The target was a UVR domain-containing protein from Dermacoccaceae, with the sequence: MELEETLAQLRAALNEAMHDRDQPAVMALRTAISALQNAAAVPADGRGGSIEESPSGAGATDVPRHELTPHEVQFIIETEVDLREAEAASCERLGQHERAERLRAEADALAPWTT

The starting binder was a nanobody (VHH), with the sequence: QVQLVESGGGLVQPGGSLRLSCAASGFDFDFYIMNWVRQPPGKGLEWVSGINFIRKFTTYADSVEGRFTIIRDNDKKMVYLQMTSLKTEDTAVYYCAKDLPYPFFTREELEEAVSEGQGTQVTVSS

A model of the two together, with the target as the first chain:
């Protein structure tokens, strides 16, 4: 799924979560949107396998922005779910059951965009 | 102390296969995306593959997609790279790494991520 379509879906879900006062979903959806927007704002001289060959004389301000592939979009969302699931498990081990339940609800809110 | 110990490299002919291993210790392995990074002779570091930690979702550089498979075993604290259809261009020292900010990382971040390992040499030659 392309970045802009994914963002549109996440924003629509965020609006619904805000109307429903579903705070775990609001938190998760805002964070996922921010993660995608931040990744899309990074100059293309990063991961692109073009860690390169020559130092660019152009600097970061002149470098084209990296366009996220559908697979990169998916990896970012999957990682947001992973972080919440791992932290929830840690919270369970520490007896923080209410926080663990909130983190799992956050992960569940992102599940429609995971495989 | 963080330790990442790579092994399994060797000399192989084009079209051949190898499986690299990485033994991890000294950190909470279950909380980190794990990566393979390589350095071809006379060239800079090149990210190869990554895998997240619970769902084990994988990513690959375009140059290895369809030929390489990253695998992790959280119980054993191991990462593997199954390489098939090897090409002479795959000749490099291969490093296991944690703490790369997928999808984007700088040359300095790659250098830092591999700085404590010795890597394992893969040579693909006729």
């Amino acid at each position: 799924m392309e970045l802009e379509e994914t963002l549109a879906q996440l924003r629509a879900a965020l609006n619904e979560a805000m109307h429903d006062r579903d705070q775990p979903a609001v938190m998760a959806l805002r964070t996922a949107i921010s993660a995608l927007q931040n990744a899309a704002a990074v100059p293309a001289d990063g991961r692109g396998g073009s860690i390169e060959e020559s130092p660019s004389g152009a600097g970061a301000t002149d470098v084209p922005r990296h366009e996220l592939t559908p697979h990169e979009v998916q990896f970012i969302i999957e990682t947001e779910v992973d972080l919440r699931e791992a932290e929830a498990a840690s919270c369970e081990r520490l007896g923080q059951h209410e926080r663990a339940e909130r983190l799992r609800a956050e992960a569940d809110a992102l599940a429609p965009w995971t495989t | 102390q963080v330790q990442l110990v790579e092994s399994g490299g060797g000399l192989v002919q084009p079209g051949g296969s190898l499986r690299l291993s990485c033994a991890a210790s000294g950190f909470d392995f279950d909380f980190y995306i794990m990566n393979w990074v390589r350095q071809p002779p006379g060239k800079g570091l090149e990210w190869v593959s990554g895998i997240n930690f619970i769902r084990k979702f994988t990513t690959y550089a375009d140059s290895v997609e369809g030929r390489f498979t990253i695998i992790r075993d959280n119980d054993k604290k191991m990462v593997y790279l199954q390489m098939t259809s090897l090409k002479t261009e795959d000749t490099a020292v291969y490093y296991c790494a944690k703490d790369l900010p997928y999808p984007f990382f700088t040359r300095e971040e790659l250098e830092e991520a591999v700085s404590e390992g010795q890597g394992t040499q893969v040579t693909v030659s006729s």

The site was largely helical. Binder residues 52–59 lay along the target helix bearing His71, Phe75, Glu78, Asp82 and Ala86, while binder residues 102–110 reached from Phe75 toward target Val42, Arg47, Ile51 and His66. Residues are numbered sequentially along each chain, without an antibody numbering scheme. All structures and changes in binding were computed, not measured. Each round compared one mutation with the parent sequence, the best design up to that point.

Round 1 introduced F31V at a binder position where phenylalanine rested against target Ala86. The mutation was predicted to be neutral and was not kept. Valine only grazed Ala86, suggesting that close packing there contributed little.

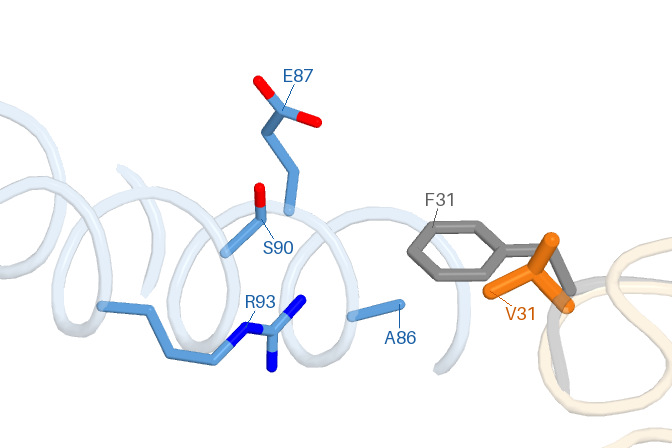
F31V is shown with the old side chain in gray, the new one in orange, and target Ala86, Glu87, Ser90 and Arg93 in blue. Throughout, dashed lines are the polar contacts of just the one model drawn; the text goes by what most predictions agree on, which may be fewer bonds.

In round 2, Y102M replaced a binder tyrosine that contacted target Phe75. Predicted binding was essentially unchanged, and the parent sequence stood. Methionine also met Phe75, although binder Pro103 lost contact with target Ala39. A flexible hydrophobic chain could apparently stand in for the ring in this background.

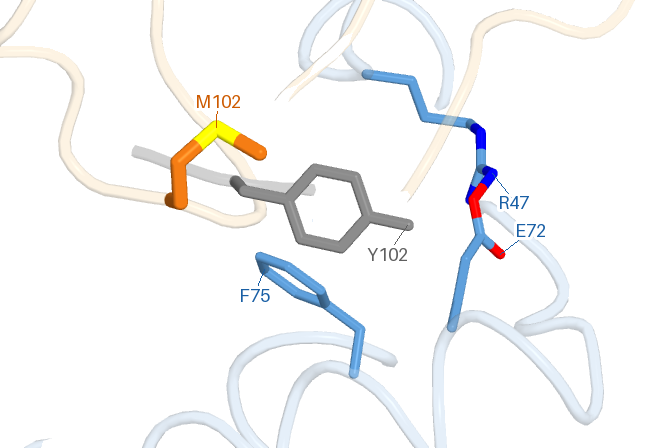
Y102M is shown beside target Arg47, Glu72 and Phe75.

Round 3 tested R55M. Binder Arg55 lay against target Glu78, Val81 and Asp82, formed a salt bridge with Glu78, and hydrogen-bonded to the backbone of target Thr115, while its own backbone bonded to Asp82. The variant was a poorer predicted binder and was dropped. It could not be placed reliably, but removing a positive charge from this acidic patch was a plausible cause.

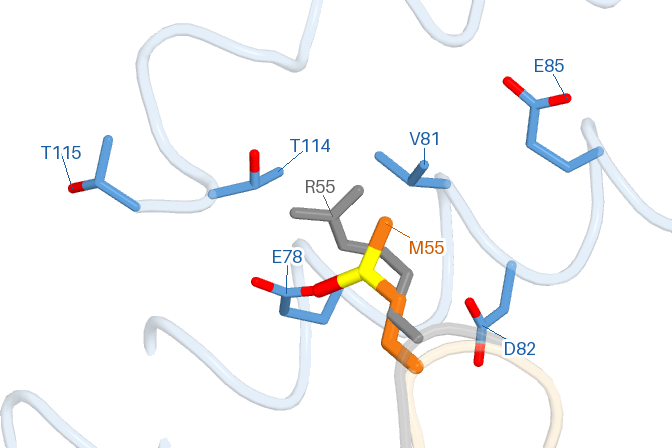
R55M is shown with target residues including Glu78, Val81, Asp82 and Thr115.

In round 4, F105P removed a binder ring that leaned on target Arg47. This was predicted to strengthen binding, and the variant became the parent sequence. Proline made no persistent target contact. Elsewhere, binder Ile33 gained contact with target Thr79, and binder Pro103 exchanged target Ile76 for Leu68. Binder Asn52 lost its hydrogen bond to target Asp82, and binder Arg107 left target Ile51. Because proline restricts the backbone, the benefit may have come from the shape of the loop.

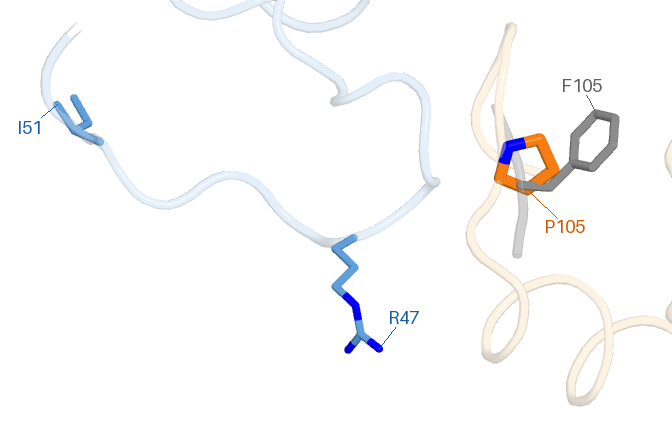
F105P is shown near target Arg47 and Ile51.

Round 5 made F57K, where the binder ring sat among target His71, Gln74, Phe75 and Glu78. The result was a large predicted loss, and Phe57 was retained. No dependable binding arrangement emerged. Although lysine could in principle pair with Glu78, it probably could not replace the broad nonpolar face of the ring.

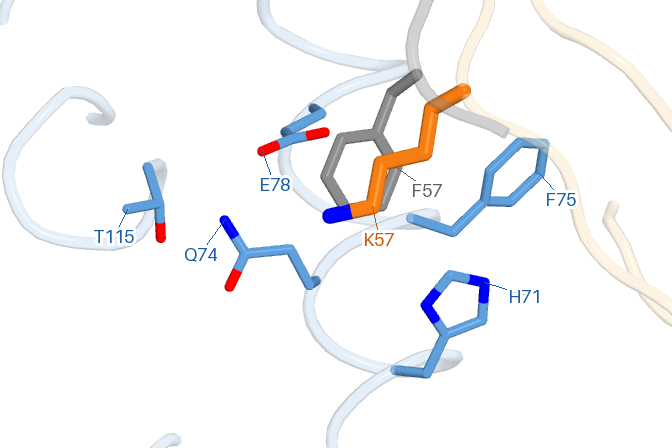
F57K is shown with target residues including His71, Gln74, Phe75 and Glu78.

Round 6 examined Y102N. In the current parent sequence, binder Tyr102 touched target Glu72, Phe75 and Ile76. The mutation was predicted to weaken binding greatly and was discarded. The modelled complex was too uncertain to assign contacts, but asparagine was likely too short and polar for a position where methionine had sufficed.

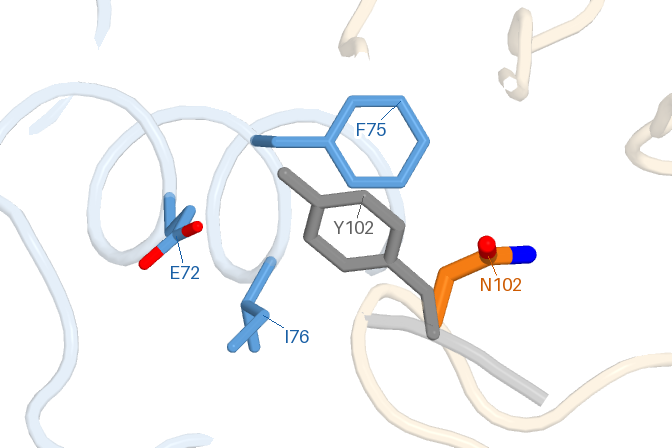
Y102N is shown beside target Glu72, Phe75 and Ile76.

In round 7, I33V trimmed one carbon from a binder side chain in contact with target Phe75 and Thr79. The variant was a far better predicted binder, and the mutation was carried forward with F105P. Valine kept the Phe75 contact and gave up Thr79. The contacts alone did not explain the gain, though the smaller side chain may have eased crowding against the helix.

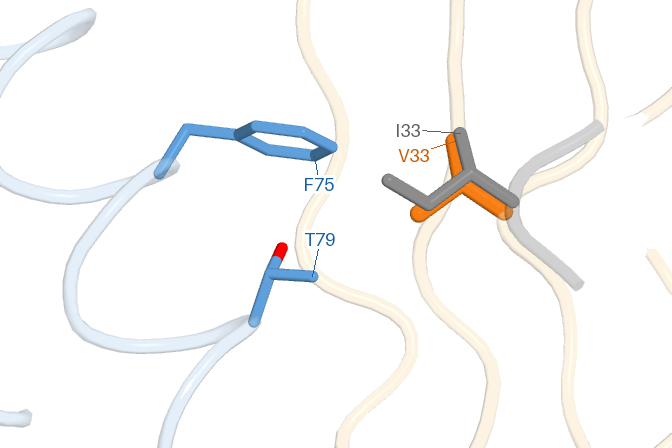
I33V is shown beside target Phe75 and Thr79.

Round 8 used Y102W to enlarge the binder ring lying against target Glu72, Phe75 and Ile76. It was predicted to be strongly deleterious and was not adopted. Tryptophan touched the same residues, but among other shifts, neighboring Pro103 lost target Leu68 and Glu72. The bulkier ring may have displaced its own loop.

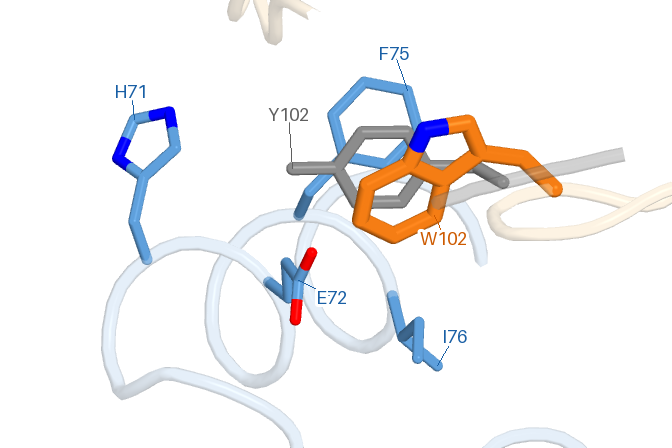
Y102W is shown with target His71, Glu72, Phe75 and Ile76.

In round 9, T59Q lengthened a binder side chain that abutted target Phe75. Predicted binding fell sharply, so threonine stayed. Glutamine reached target His71 and Glu72 as well as Phe75, while binder Tyr102 lost target Ile76 and binder Pro103 lost Glu72. Its longer reach seemed to come at the expense of the adjacent loop's packing.

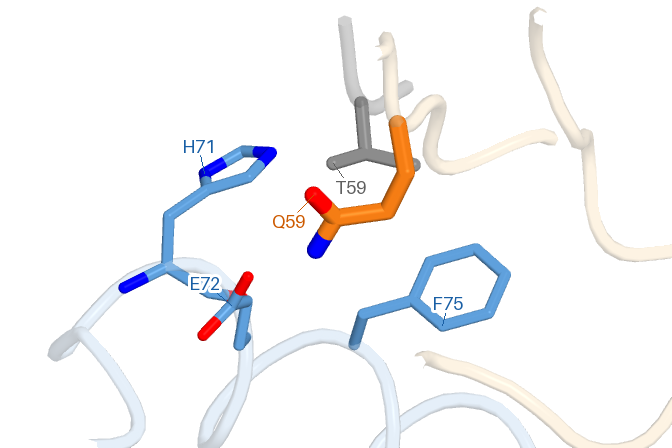
T59Q is shown near target His71, Glu72 and Phe75.

Round 10 introduced G50M, adding a side chain where the binder only brushed target Phe75. This was predicted to diminish binding substantially, and the parent sequence was unchanged. Methionine made fuller contact with Phe75, but binder Phe31, Phe53 and Pro103 lost target Glu87, Ala86 and Glu72, respectively. There was probably too little room to add it without disturbing the wider fit.

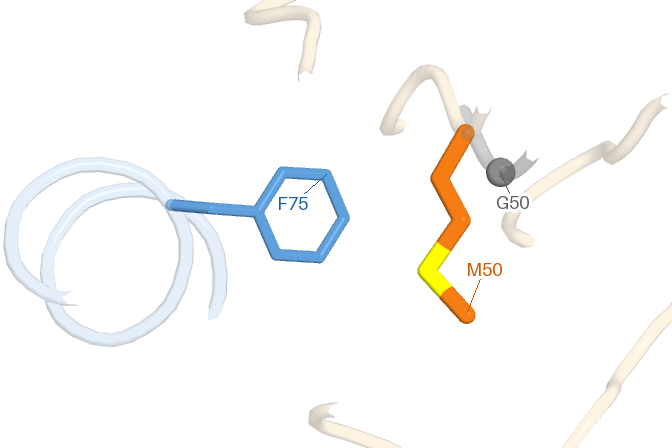
G50M is shown next to target Phe75.

Round 11 tested F53G. Binder Phe53 contacted target Asp82, Leu83 and Ala86, and its backbone hydrogen-bonded to Asp82. The mutation gave a predicted gain and joined F105P and I33V in the parent sequence. Glycine kept only the backbone bond, but binder Asn52 gained a hydrogen bond to target Thr79, binder Phe31 reached target Ser90, and binder Ile54 shifted its packing from Asp82 to target Glu85. Less bulk and more backbone freedom may have let the loop settle better on the helix.

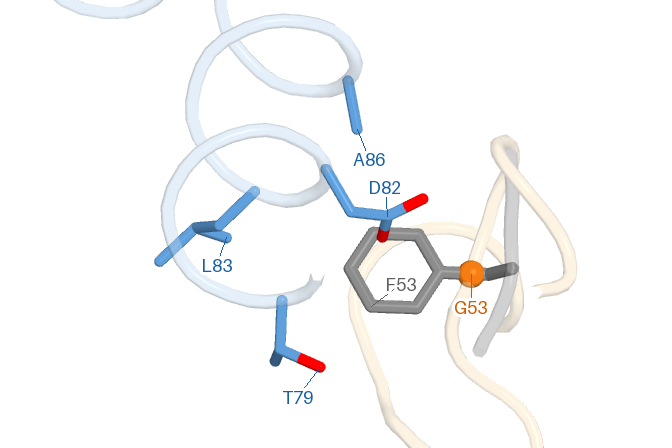
F53G is shown with target Thr79, Asp82, Leu83 and Ala86.

In round 12, T59F put an aromatic ring in place of the binder threonine touching target Phe75. The variant was a much poorer predicted binder and was set aside. The ring met Phe75, but the binder shifted, with Val33 losing that same partner and Phe31 losing target Glu87 and Ser90. Together with T59Q, this suggested little space for a larger side chain, whether polar or nonpolar.

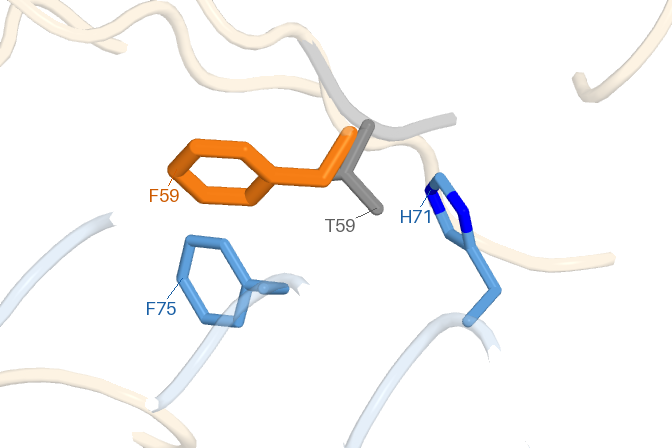
T59F is shown beside target His71 and Phe75.

Round 13 made Y102R, placing a charge where the binder tyrosine covered target Glu72, Phe75 and Ile76. A large predicted loss followed, and tyrosine was kept. Arginine contacted target Val42 instead and formed no salt bridge with Glu72, while binder Asn52 lost its contact with Phe75 and its bond to target Thr79. Across the variants, position 102 appeared to suit a mostly hydrophobic side chain smaller than tryptophan.

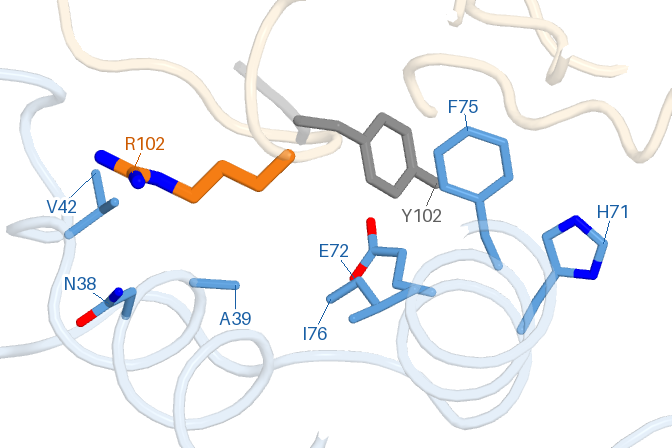
Y102R is shown with target residues including Val42, Glu72, Phe75 and Ile76.

Round 14 examined R55S. Binder Arg55 now formed salt bridges with target Glu78 and Glu85, lay along target Val81 and Asp82, and bonded to Asp82 through its backbone. The mutation was predicted to weaken binding severely and was rejected. As with methionine, the binder's placement was uncertain. Serine lacks arginine's length as well as its charge, and both probably mattered.

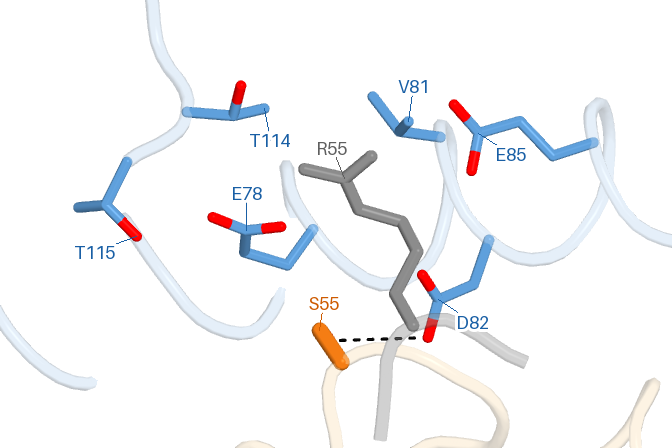
R55S is shown with target residues including Glu78, Val81, Asp82 and Glu85.

In round 15, F57H substituted a smaller, more polar ring for the one the binder held against target His71, Gln74, Phe75 and Glu78. The change was predicted to be highly deleterious and was not carried forward. Histidine contacted only Glu78, with which it formed a hydrogen bond, and binder Gly53 lost its backbone bond to target Asp82. As with lysine, a polar group seemed a poor substitute for broad nonpolar packing.

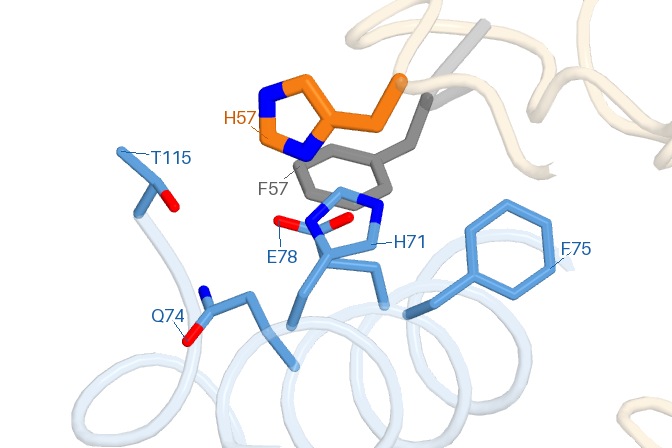
F57H is shown with target residues including His71, Gln74, Phe75 and Glu78.

Round 16 introduced F31R, where the binder ring now touched target Ala86, Glu87 and Ser90. Predicted binding stayed about level, and the parent sequence was retained. Arginine kept Ala86 and formed a salt bridge with Glu87, and binder Pro103 gained target Ala39. The ion pair may have added little because water competes for charges at the edge of an interface.

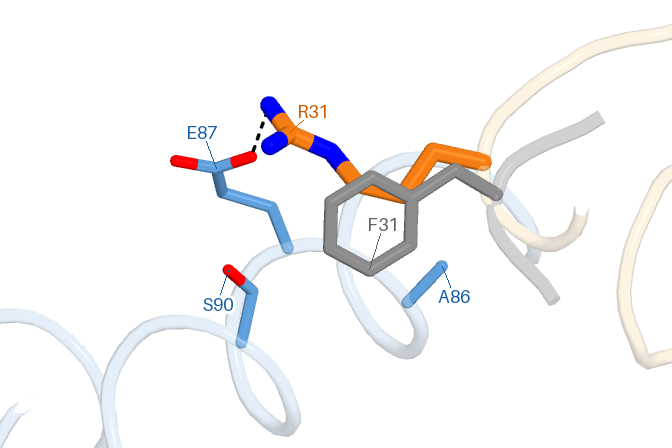
F31R is shown beside target Ala86, Glu87 and Ser90.

In round 17, F31L placed an aliphatic side chain at the same binder position, against target Ala86, Glu87 and Ser90. It was predicted to be neutral, and Phe31 remained. Leucine contacted Ala86 and Glu87 but not Ser90. Like the valine and arginine variants, it pointed to a tolerant position.

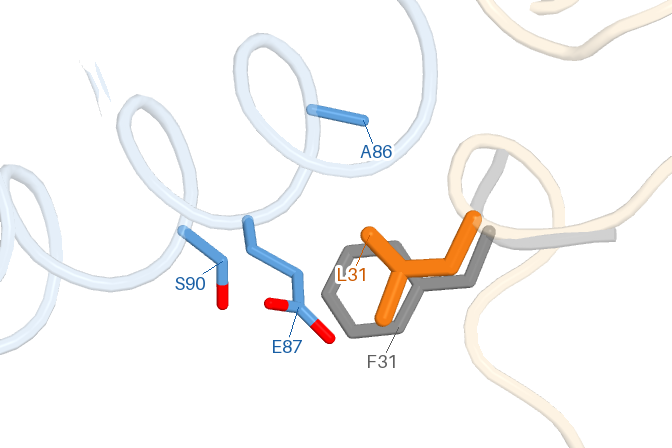
F31L is shown near target Ala86, Glu87 and Ser90.

The best design combined I33V, F53G and F105P and was a far better predicted binder than the starting nanobody, with a confidently modelled interface. Its sequence was: QVQLVESGGGLVQPGGSLRLSCAASGFDFDFYVMNWVRQPPGKGLEWVSGINGIRKFTTYADSVEGRFTIIRDNDKKMVYLQMTSLKTEDTAVYYCAKDLPYPFPTREELEEAVSEGQGTQVTVSS

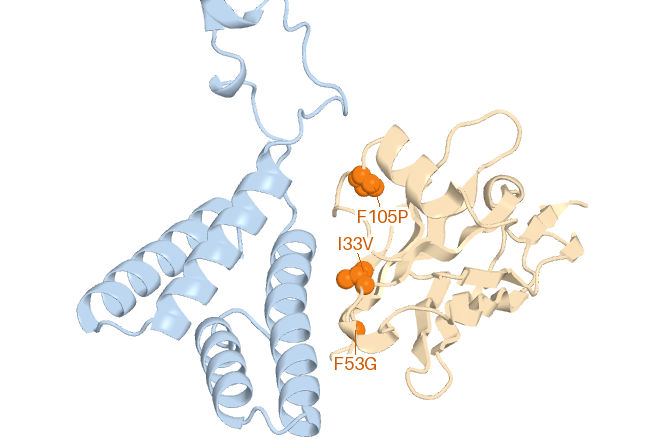
The whole final complex is shown with the target in pale blue, the binder in pale orange, and the side chains that differ from the start as orange spheres.

Overall, the predictions favored a binder that fitted closely around target Phe75 and complemented the acidic residues along the same helix. Binder Phe57 and Tyr102 supplied key packing. Position 57 favored a nonpolar aromatic ring over lysine or histidine, and position 102 favored tyrosine, with methionine comparable in the starting background. Position 55 favored the long, positive arginine, which paired with target Glu78 and Glu85. The backbone of binder residues 53–55 bonded to target Asp82, and that of binder Thr58 to target His71. Binder Pro103 and Phe104 extended the interface to target Val42, His66, Leu68 and Glu72, but were not varied.

Around these anchors, the predictions favored small binder residues, namely Val33, Gly50, Gly53 and Thr59, together with proline at 105, while position 31 accepted varied chemistry. They disfavored added bulk near target Phe75 at binder positions 33, 50, 59 and 102, strongly polar or charged replacements at 57 and 102, and removal of the charge at 55. A new contact at the mutated residue was not in itself a sign of stronger predicted binding.